# Fitting an antibody Fv to an FeS cluster biogenesis protein

The surface covered by the antibody was a patch of strands and loops, mixing hydrophobic and charged side chains, on an FeS cluster biogenesis domain-containing protein from Eubacteriales. All structures and binding changes were computed rather than measured, with each variant ranked by a model's assessment of its interface.

Target: MINVELTDDAREHIIENGAAVTIDMMELGGCGGNHREPALWTEKPSSPENYDLIDADGIQVYLFKDANVKPEGIKISLEIQRKSYKKLLVEGIVYHIPGL

Starting Fv: VH: QVQLVESGGGLVQPGGSLRLSCAASGLTLSRYNMNWVRQAPGKGLEWVSVIKVLGNTYYADSVKGRFTISRHNSKNTLYLEMNSLRPEDTAVYYCARDLSPLNYIMAVWGQGTTVTVSS VL: DIQLTQSPSSLSASVGDRVTITCQASQDIDDLLNWYQQKPGKAPKLLIYDADTLQTGVPSRFSASGSGTDFTFTISSLQPEDIATYYCQHDYVGQPLWYTFGGGTKVEIK

The predicted pose of the binder on its target:
């Protein structure tokens, strides 16, 4: 059983946006770059059968299949950037960064 | 080089149907939010539709129920199926790729394809 | 829907002039506003995103600022190649709020 923890401000933000999040790998970099890291979208996926659904106390968390989750589970938090710009962060998923 | 090339425009009668294509090269279009934006002659830009990375689709109210956005991943091609066409759908149609999978900033544009709806 | 009102709808200025265009949103959109240039007969081109960030390769005479509802786009020294229509566009997503463009500002050389 995968444990998912949300900070209070992340929970409030997600509830305001439909009470669902999807965790999947995002490809970063330009052409030819294959850096991948976990990212969050505040929406359900169109093909939910490709995800494992976790109920985090009323929030639907869609996790991509075969995610390598650390023993302590997943933590979702909210980072305030410049000008109150909000970004959801996910921790607890092991992934490869090219070049160590 | 990243490139988007639209095709499939033409002259069609009101009530007719047309399917637009947008072929992508230098990028994998399923990893980005992909948009259709149109511009009627002498008018401004009007957003039409998006297909998001997670596959969810959204439409401007003016085209809901008549237009369908889709993509074919192995062909690396975006589509806009247009049904029940009206004279006010006459426009140049652009496809546009967002800057990243997490935003809706239209960074890459095709040159457009022209749709004319008239009797 | 969030509406964007651009001002002015058109302007004419001399080479070297400072040009200012405004965009007003009908509600607070944080800094989620982008600026595009469309030269006659061409596709739009992204110039500025997230209110004030220049896209790679865009000349430094272009700048923008703002947050909330009031946004400003500036050409510090107008050049002949800047003849175009300029559009603001928001990408404020959340709730059923969709992208929309401002009405455009046509910039001509006097």
């Amino acid at each position: 059983m995968i444990n998912v923890e949300l900070t209070d401000d992340a929970r409030e933000h997600i509830i305001e946006n439909g009470a669902a999040v999807t965790i999947d790998m995002m490809e970063l970099g330009g052409c030819g770059g294959n850096h991948r890291e976990p990212a969050l979208w505040t929406e359900k996926p169109s093909s939910p059968e490709n995800y494992d659904l976790i109920d985090a106390d009323g929030i639907q968390v869609y996790l991509f299949k075969d995610a390598n989750v650390k023993p302590e589970g997943i933590k979702i938090s909210l980072e305030i950037q410049r000008k109150s710009y909000k970004k959801l962060l996910v921790e607890g998923i092991v992934y490869h960064i090219p070049g160590l | 080089q990243v490139q988007l090339v639209e095709s499939g425009g033409g002259l069609v009668q009101p009530g007719g149907s047309l399917r637009l294509s947008c072929a992508a090269s230098g990028l994998t279009l399923s990893r980005y939010n992909m948009n259709w934006v149109r511009q009627a002659p002498g008018k401004g830009l009007e957003w039409v539709s998006v297909i998001k990375v997670l596959g969810n689709t959204y439409y401007a109210d003016s085209v809901k129920g008549r237009f369908t956005i889709s993509r074919h991943n192995s062909k690396n091609t975006l589509y806009l199926e247009m049904n029940s066409l009206r004279p006010e759908d006459t426009a140049v149609y652009y496809c546009a790729r967002d800057l990243s999978p997490l935003n809706y900033i239209m960074a890459v544009w095709g040159q457009g394809t022209t749709v004319t709806v008239s009797s | 829907d969030i509406q964007l009102t651009q001002s002015p709808s058109s302007l004419s200025a001399s080479v070297g002039d400072r040009v200012t265009i405004t965009c007003q949103a009908s509600q607070d959109i944080d800094d989620l506003l982008n600026w595009y240039q469309q030269k006659p007969g061409k596709a739009p081109k992204l110039l500025i995103y997230d209110a004030d960030t220049l896209q790679t390769g865009v000349p430094s005479r272009f700048s923008a600022s703002g947050s909330g509802t009031d946004f400003t786009f500036t050409i510090s020294s107008l050049q002949p190649e800047d003849i175009a229509t300029y559009y603001c566009q928001h990408d404020y997503v959340g709730q059923p709020l969709w992208y929309t463009f401002g009405g455009g500002t046509k910039v001509e050389i006097k």

Numbering runs sequentially along each chain. Antibody residues are marked heavy-chain or light-chain; all others belong to the target. Each variant was built from and compared with the parent, the best design up to that point.

## Variant 1

Heavy-chain V53W + L54W + G55P ranked far lower, with no reliable pose. In the parent, heavy-chain Leu54 of CDR-H2 nestled against target Thr22, Trp41, Glu43 and Pro45, its backbone hydrogen-bonded to Ser46. Its two neighbors only grazed the target. Two indoles and a rigid proline may have overcrowded or distorted this loop.

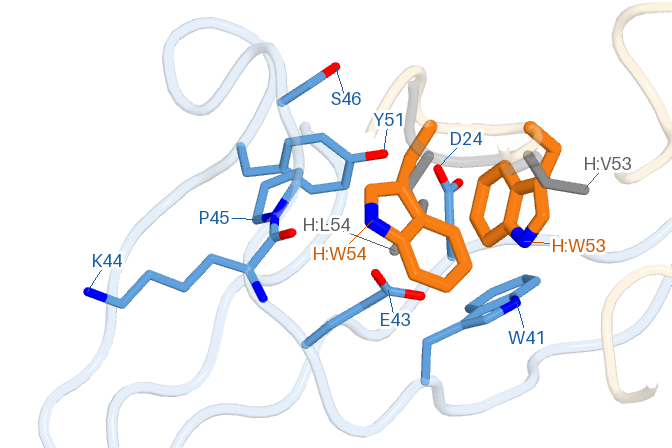
Heavy-chain L54W + V53W overlaid on the parent's pose near target Trp41 and Pro45, with old side chains gray, new ones orange and target residues blue. Here and below, any dashes link polar atoms that lie close in one sampled model; the description keeps to bonds found in a majority of the models.

## Variant 2

Heavy-chain P101Y with light-chain D31F + W98T ranked higher and became the parent. In CDR-H3, heavy-chain Tyr101 gave up proline's backbone hydrogen bond to Trp41 but packed against Met26, Ala39 and Trp41, while heavy-chain Leu102 shifted from Met26 and Trp41 to Tyr85. In CDR-L1, light-chain Phe31 rested on Lys83 and Ser84, where aspartate had made little contact. Light-chain position 98 stayed clear of the target. Either new ring may have helped by burying nonpolar surface.

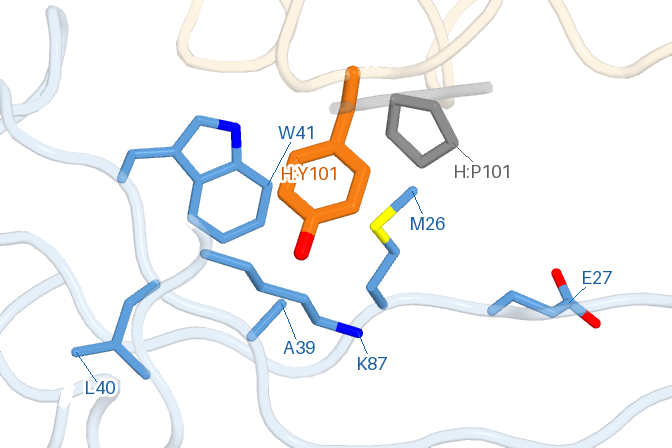
Heavy-chain P101Y beside target Met26, Ala39 and Trp41.

## Variant 3

Heavy-chain K52R with light-chain D91N also ranked higher and was carried forward. Arginine in CDR-H2 preserved lysine's salt bridge to Glu43, though not its packing, and light-chain position 91 made no lasting contact either way. Guanidinium pairs well with carboxylate, but the contacts did not explain the gain.

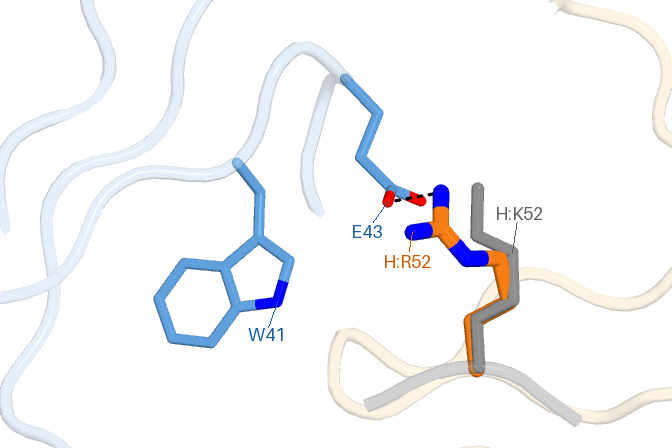
Heavy-chain K52R with target Glu43 and Trp41.

## Variant 4

With heavy-chain N56I and light-chain F31Q + T53E, the rank fell steeply and the pose became uncertain. Heavy-chain Asn56 had hydrogen-bonded to Glu43 and the Lys44 backbone, which an isoleucine side chain cannot do. Light-chain Phe31 had packed against Lys83 and Tyr85, and light-chain Thr53 had hydrogen-bonded to Arg82, so three contact points changed at once.

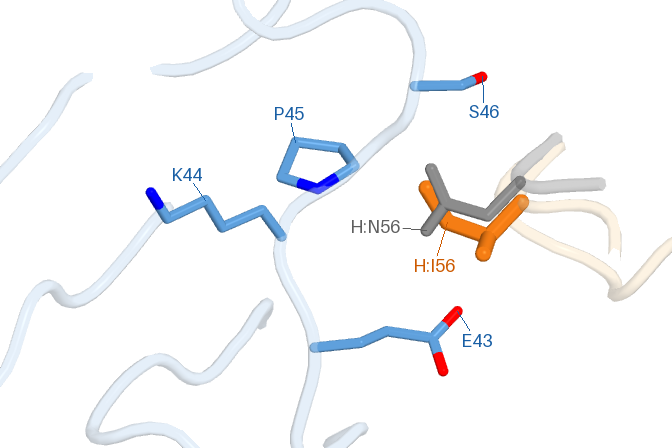
Heavy-chain N56I beside target Glu43, Lys44 and Ser46.

## Variant 5

Heavy-chain L54R with light-chain F31D ranked far below the parent and could not be placed reliably. Both substitutions exchanged a hydrophobic packing residue for a charged one, plausibly weakening the contacts at Trp41 and Tyr85 together.

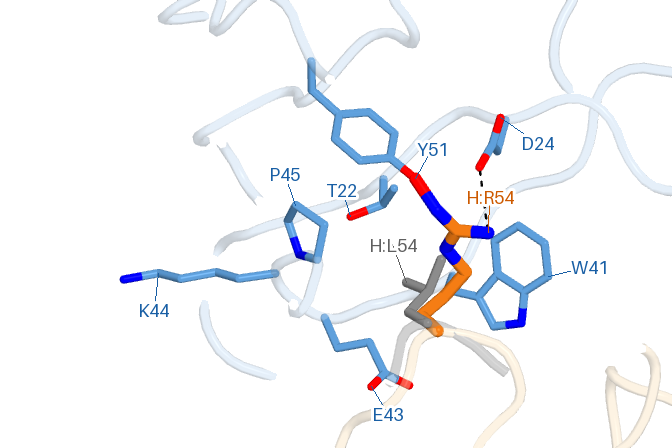
Heavy-chain L54R among target Thr22, Trp41, Glu43 and Pro45.

## Variant 6

Heavy-chain L54F + L102I with light-chain V93I ranked much lower, without a dependable pose. Heavy-chain Leu102 had only brushed Leu40 and Lys87, and light-chain Val93 had no stable contact. Suspicion therefore fell on the phenylalanine, whose flat ring may not have fitted leucine's site.

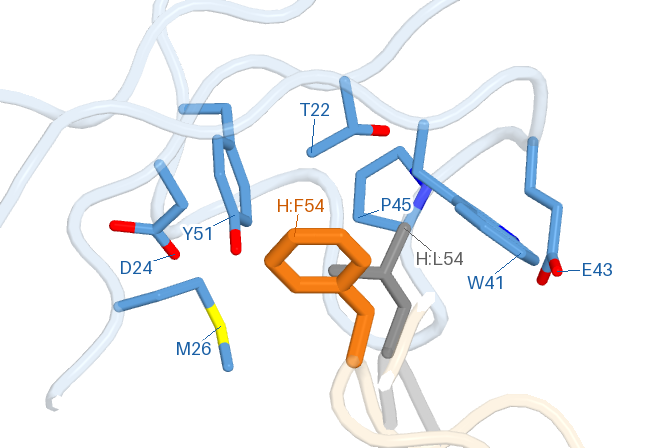
Heavy-chain L54F near target Thr22, Trp41 and Pro45.

## Variant 7

Heavy-chain L54F + L102S with light-chain T53R likewise ranked far lower, its pose unresolved. Besides repeating the phenylalanine, it replaced a hydrogen-bond partner of Arg82 with a positive charge that the target could repel.

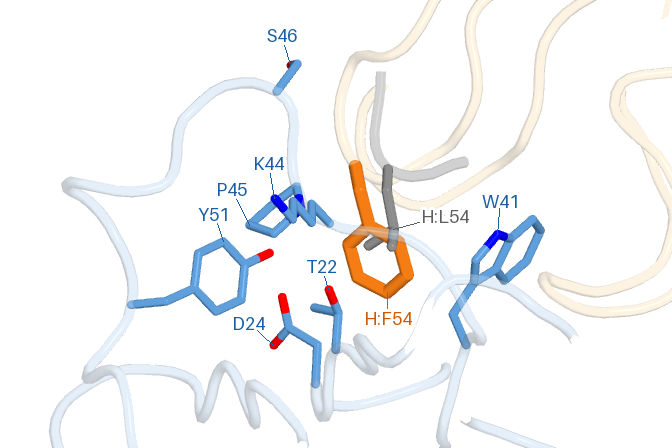
Heavy-chain L54F near target Trp41, Pro45 and Ser46.

## Variant 8

Heavy-chain L54G + G55M with light-chain D50E dropped far down the ranking and yielded no trustworthy pose. Glycine removed the side chain that had packed against Trp41, while methionine may have restricted the adjacent backbone. Light-chain Asp50 had only skimmed Lys83.

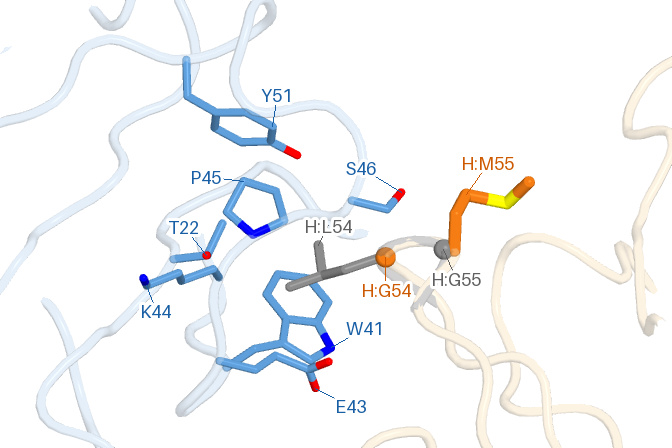
Heavy-chain L54G + G55M overlaid on the parent's pose near target Trp41, Pro45 and Ser46.

## Variant 9

Heavy-chain L54V + N103L ranked far lower, again with an uncertain pose. Since heavy-chain Asn103 had no persistent target contact, valine was the likelier cause. It is hydrophobic but shorter than leucine and branches closer to the backbone.

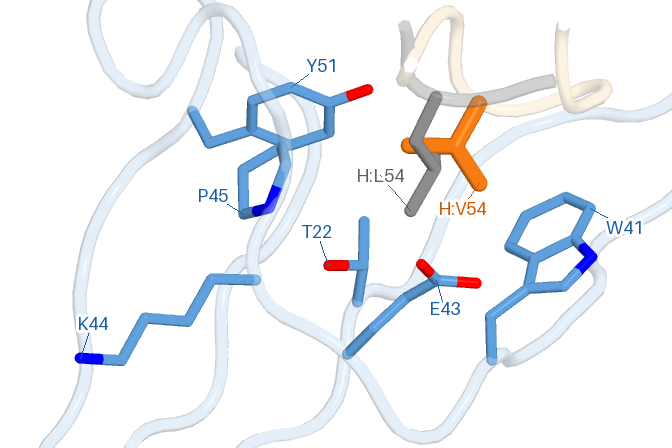
Heavy-chain L54V facing target Thr22, Trp41 and Pro45.

## Variant 10

Heavy-chain G55D + Y101S ranked lower. Aspartate, like glycine, hardly reached Ser46. Serine still touched Trp41 and made a backbone hydrogen bond to it, and heavy-chain Leu102 regained contact there, but tyrosine's packing against Met26 and Ala39 disappeared. This suggested that covering the patch mattered more than the hydrogen bond.

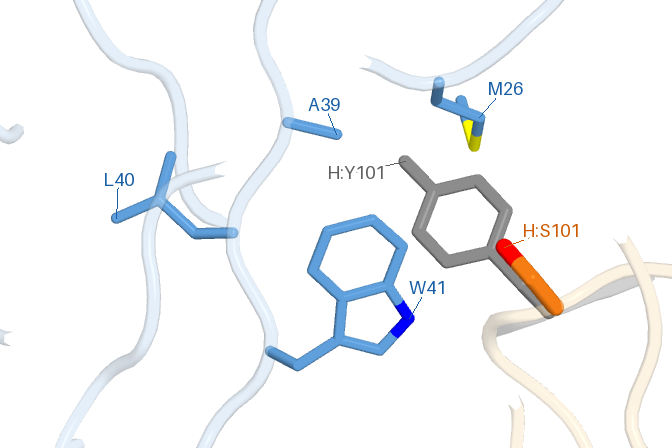
Heavy-chain Y101S beside target Met26, Ala39 and Trp41.

## Variant 11

Heavy-chain Y58F with light-chain T53E + Y99R ranked higher, making it the new parent. In CDR-L2, light-chain Glu53 replaced threonine's hydrogen bond to Arg82 with packing against that residue and salt bridges to both Arg82 and Lys83. Heavy-chain position 58 lost a marginal contact with Glu43, and light-chain position 99 remained out of contact. Charge complementarity was the likeliest explanation, implying that the same glutamate had not by itself caused the drop in variant 4.

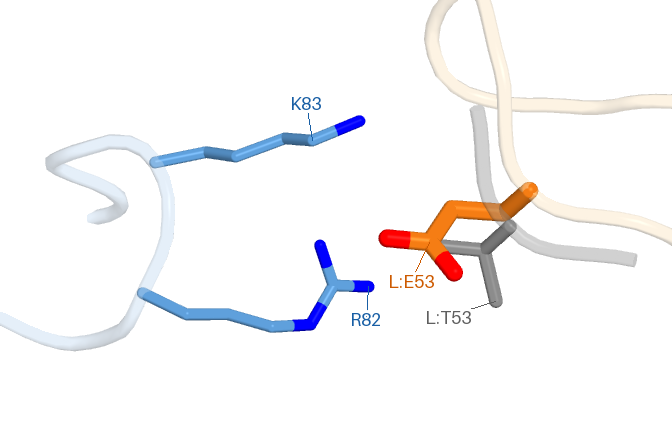
Light-chain T53E with target Arg82 and Lys83.

## Variant 12

Heavy-chain R52Y + L54F + L102H ranked far beneath the parent, and no convincing pose emerged. Tyrosine could not sustain the salt bridge to Glu43, phenylalanine again replaced the closely packed leucine, and histidine altered only a peripheral contact.

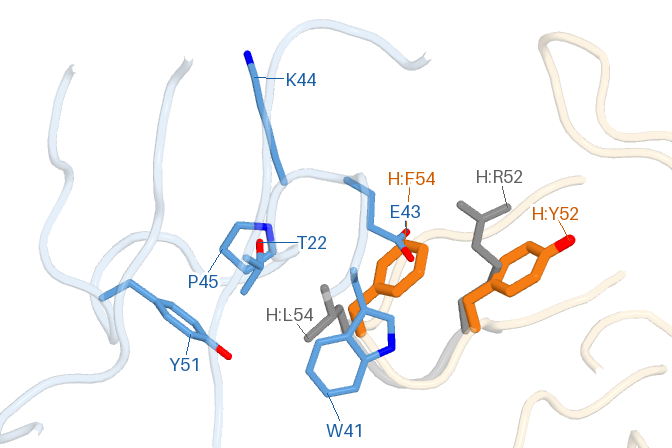
Heavy-chain L54F + R52Y overlaid on the parent's pose near target Trp41 and Glu43.

## Variant 13

Heavy-chain V53A + N56W with light-chain D52E ranked lower. Alanine still touched Trp41, and glutamate kept the salt bridge to Lys83. Tryptophan retained the bond to the Lys44 backbone and packed against Pro45 and Ser46, but lost the bond to Glu43. The pose shifted, perhaps to accommodate the indole: heavy-chain Arg31 gained a salt bridge to Asp24, while light-chain Leu32 left Tyr85.

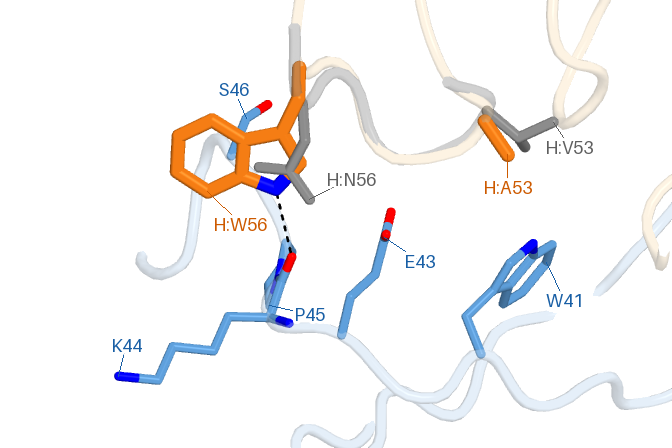
Heavy-chain N56W + V53A near target Trp41, Glu43 and Lys44.

## Variant 14

For heavy-chain R31N + L54P + N56I the rank was far lower and the pose undetermined. Heavy-chain Arg31 of CDR-H1 had lain against Met26, Glu27 and Gly29, forming a salt bridge with Glu27 that asparagine could not replace. Proline and isoleucine probably disrupted CDR-H2's hydrogen bonds as well.

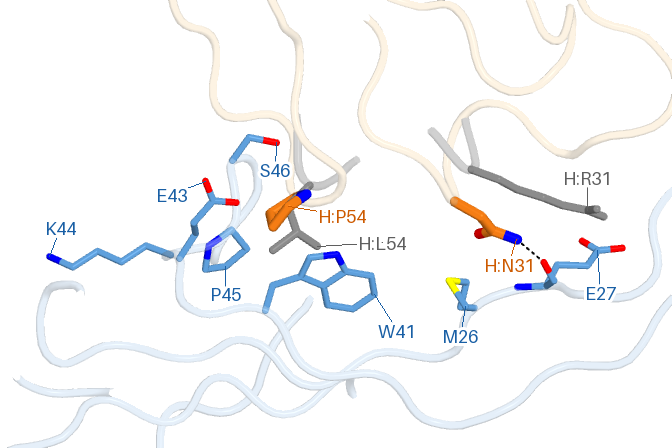
Heavy-chain L54P + R31N with target Glu27, Trp41 and Ser46.

## Variant 15

Heavy-chain L54I + G55S + Y101N ranked far lower. Isoleucine kept contact with Thr22, Trp41 and Glu43 but lost Pro45 and the backbone bonds to Ser46, although heavy-chain Asn56 gained contacts with both. Serine made no sustained contact, and heavy-chain Asn101 reached only Met26. Poorer packing by either loop could have contributed.

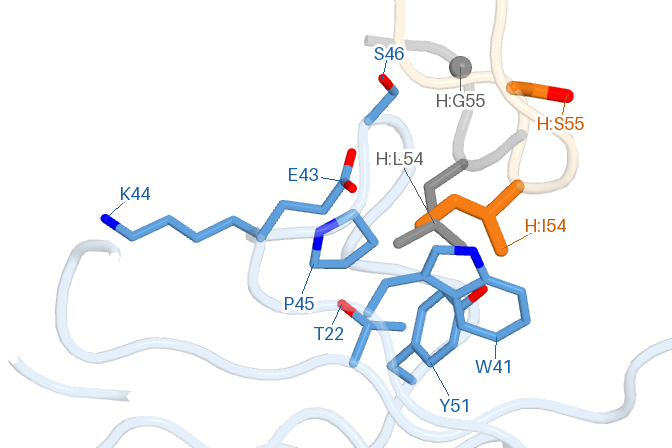
Heavy-chain L54I + G55S beside target Trp41, Pro45 and Ser46.

## Variant 16

Heavy-chain R52T + N56S with light-chain Y49K ranked much lower. Serine preserved asparagine's hydrogen bonds, whereas threonine reduced the Glu43 salt bridge to a hydrogen bond and packing. The framework lysine lost tyrosine's faint contact with Arg82, and light-chain Leu32 and Asp50 lost contacts with Tyr85. Weaker charge pairing and a loosened light-chain contact were both plausible causes.

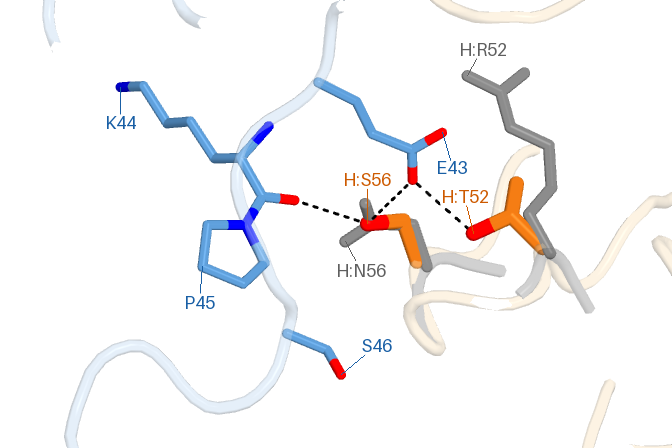
Heavy-chain N56S + R52T beside target Glu43 and Lys44.

## What the target favored

Variant 11 was the best design overall, ranking far higher than the starting Fv with a confidently predicted interface. It carried heavy-chain K52R + Y58F + P101Y and light-chain D31F + T53E + D91N + W98T + Y99R.

Final Fv: VH: QVQLVESGGGLVQPGGSLRLSCAASGLTLSRYNMNWVRQAPGKGLEWVSVIRVLGNTFYADSVKGRFTISRHNSKNTLYLEMNSLRPEDTAVYYCARDLSYLNYIMAVWGQGTTVTVSS VL: DIQLTQSPSSLSASVGDRVTITCQASQDIDFLLNWYQQKPGKAPKLLIYDADELQTGVPSRFSASGSGTDFTFTISSLQPEDIATYYCQHNYVGQPLTRTFGGGTKVEIK

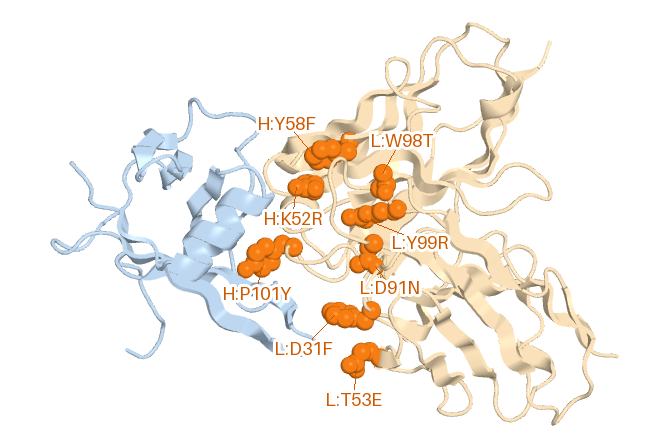
The final complex, with the target pale blue, the binder pale orange and side chains differing from the start as orange spheres.

The predictions favored hydrophobic packing around target Trp41, supplied by heavy-chain Val53, Leu54 and an aromatic residue at heavy-chain position 101. Every variant replacing heavy-chain Leu54 ranked far lower, although each carried other substitutions too. Light-chain Phe31 and Leu32 covered a second patch at Tyr85.

Around these patches, the favored charges complemented the target: heavy-chain Arg31 and Arg52 faced Glu27 and Glu43, while light-chain Asp52 and Glu53 met the basic Arg82 and Lys83 pair. Heavy-chain Asn56 supplied compact hydrogen bonding to Glu43 and Lys44, as light-chain Asp50 did to Lys83 and Tyr85.

The predictions argued against replacing heavy-chain Leu54, even conservatively, and against small polar residues at heavy-chain position 101, bulky hydrophobic ones at heavy-chain position 56, or neutral replacements for the two salt-bridging arginines.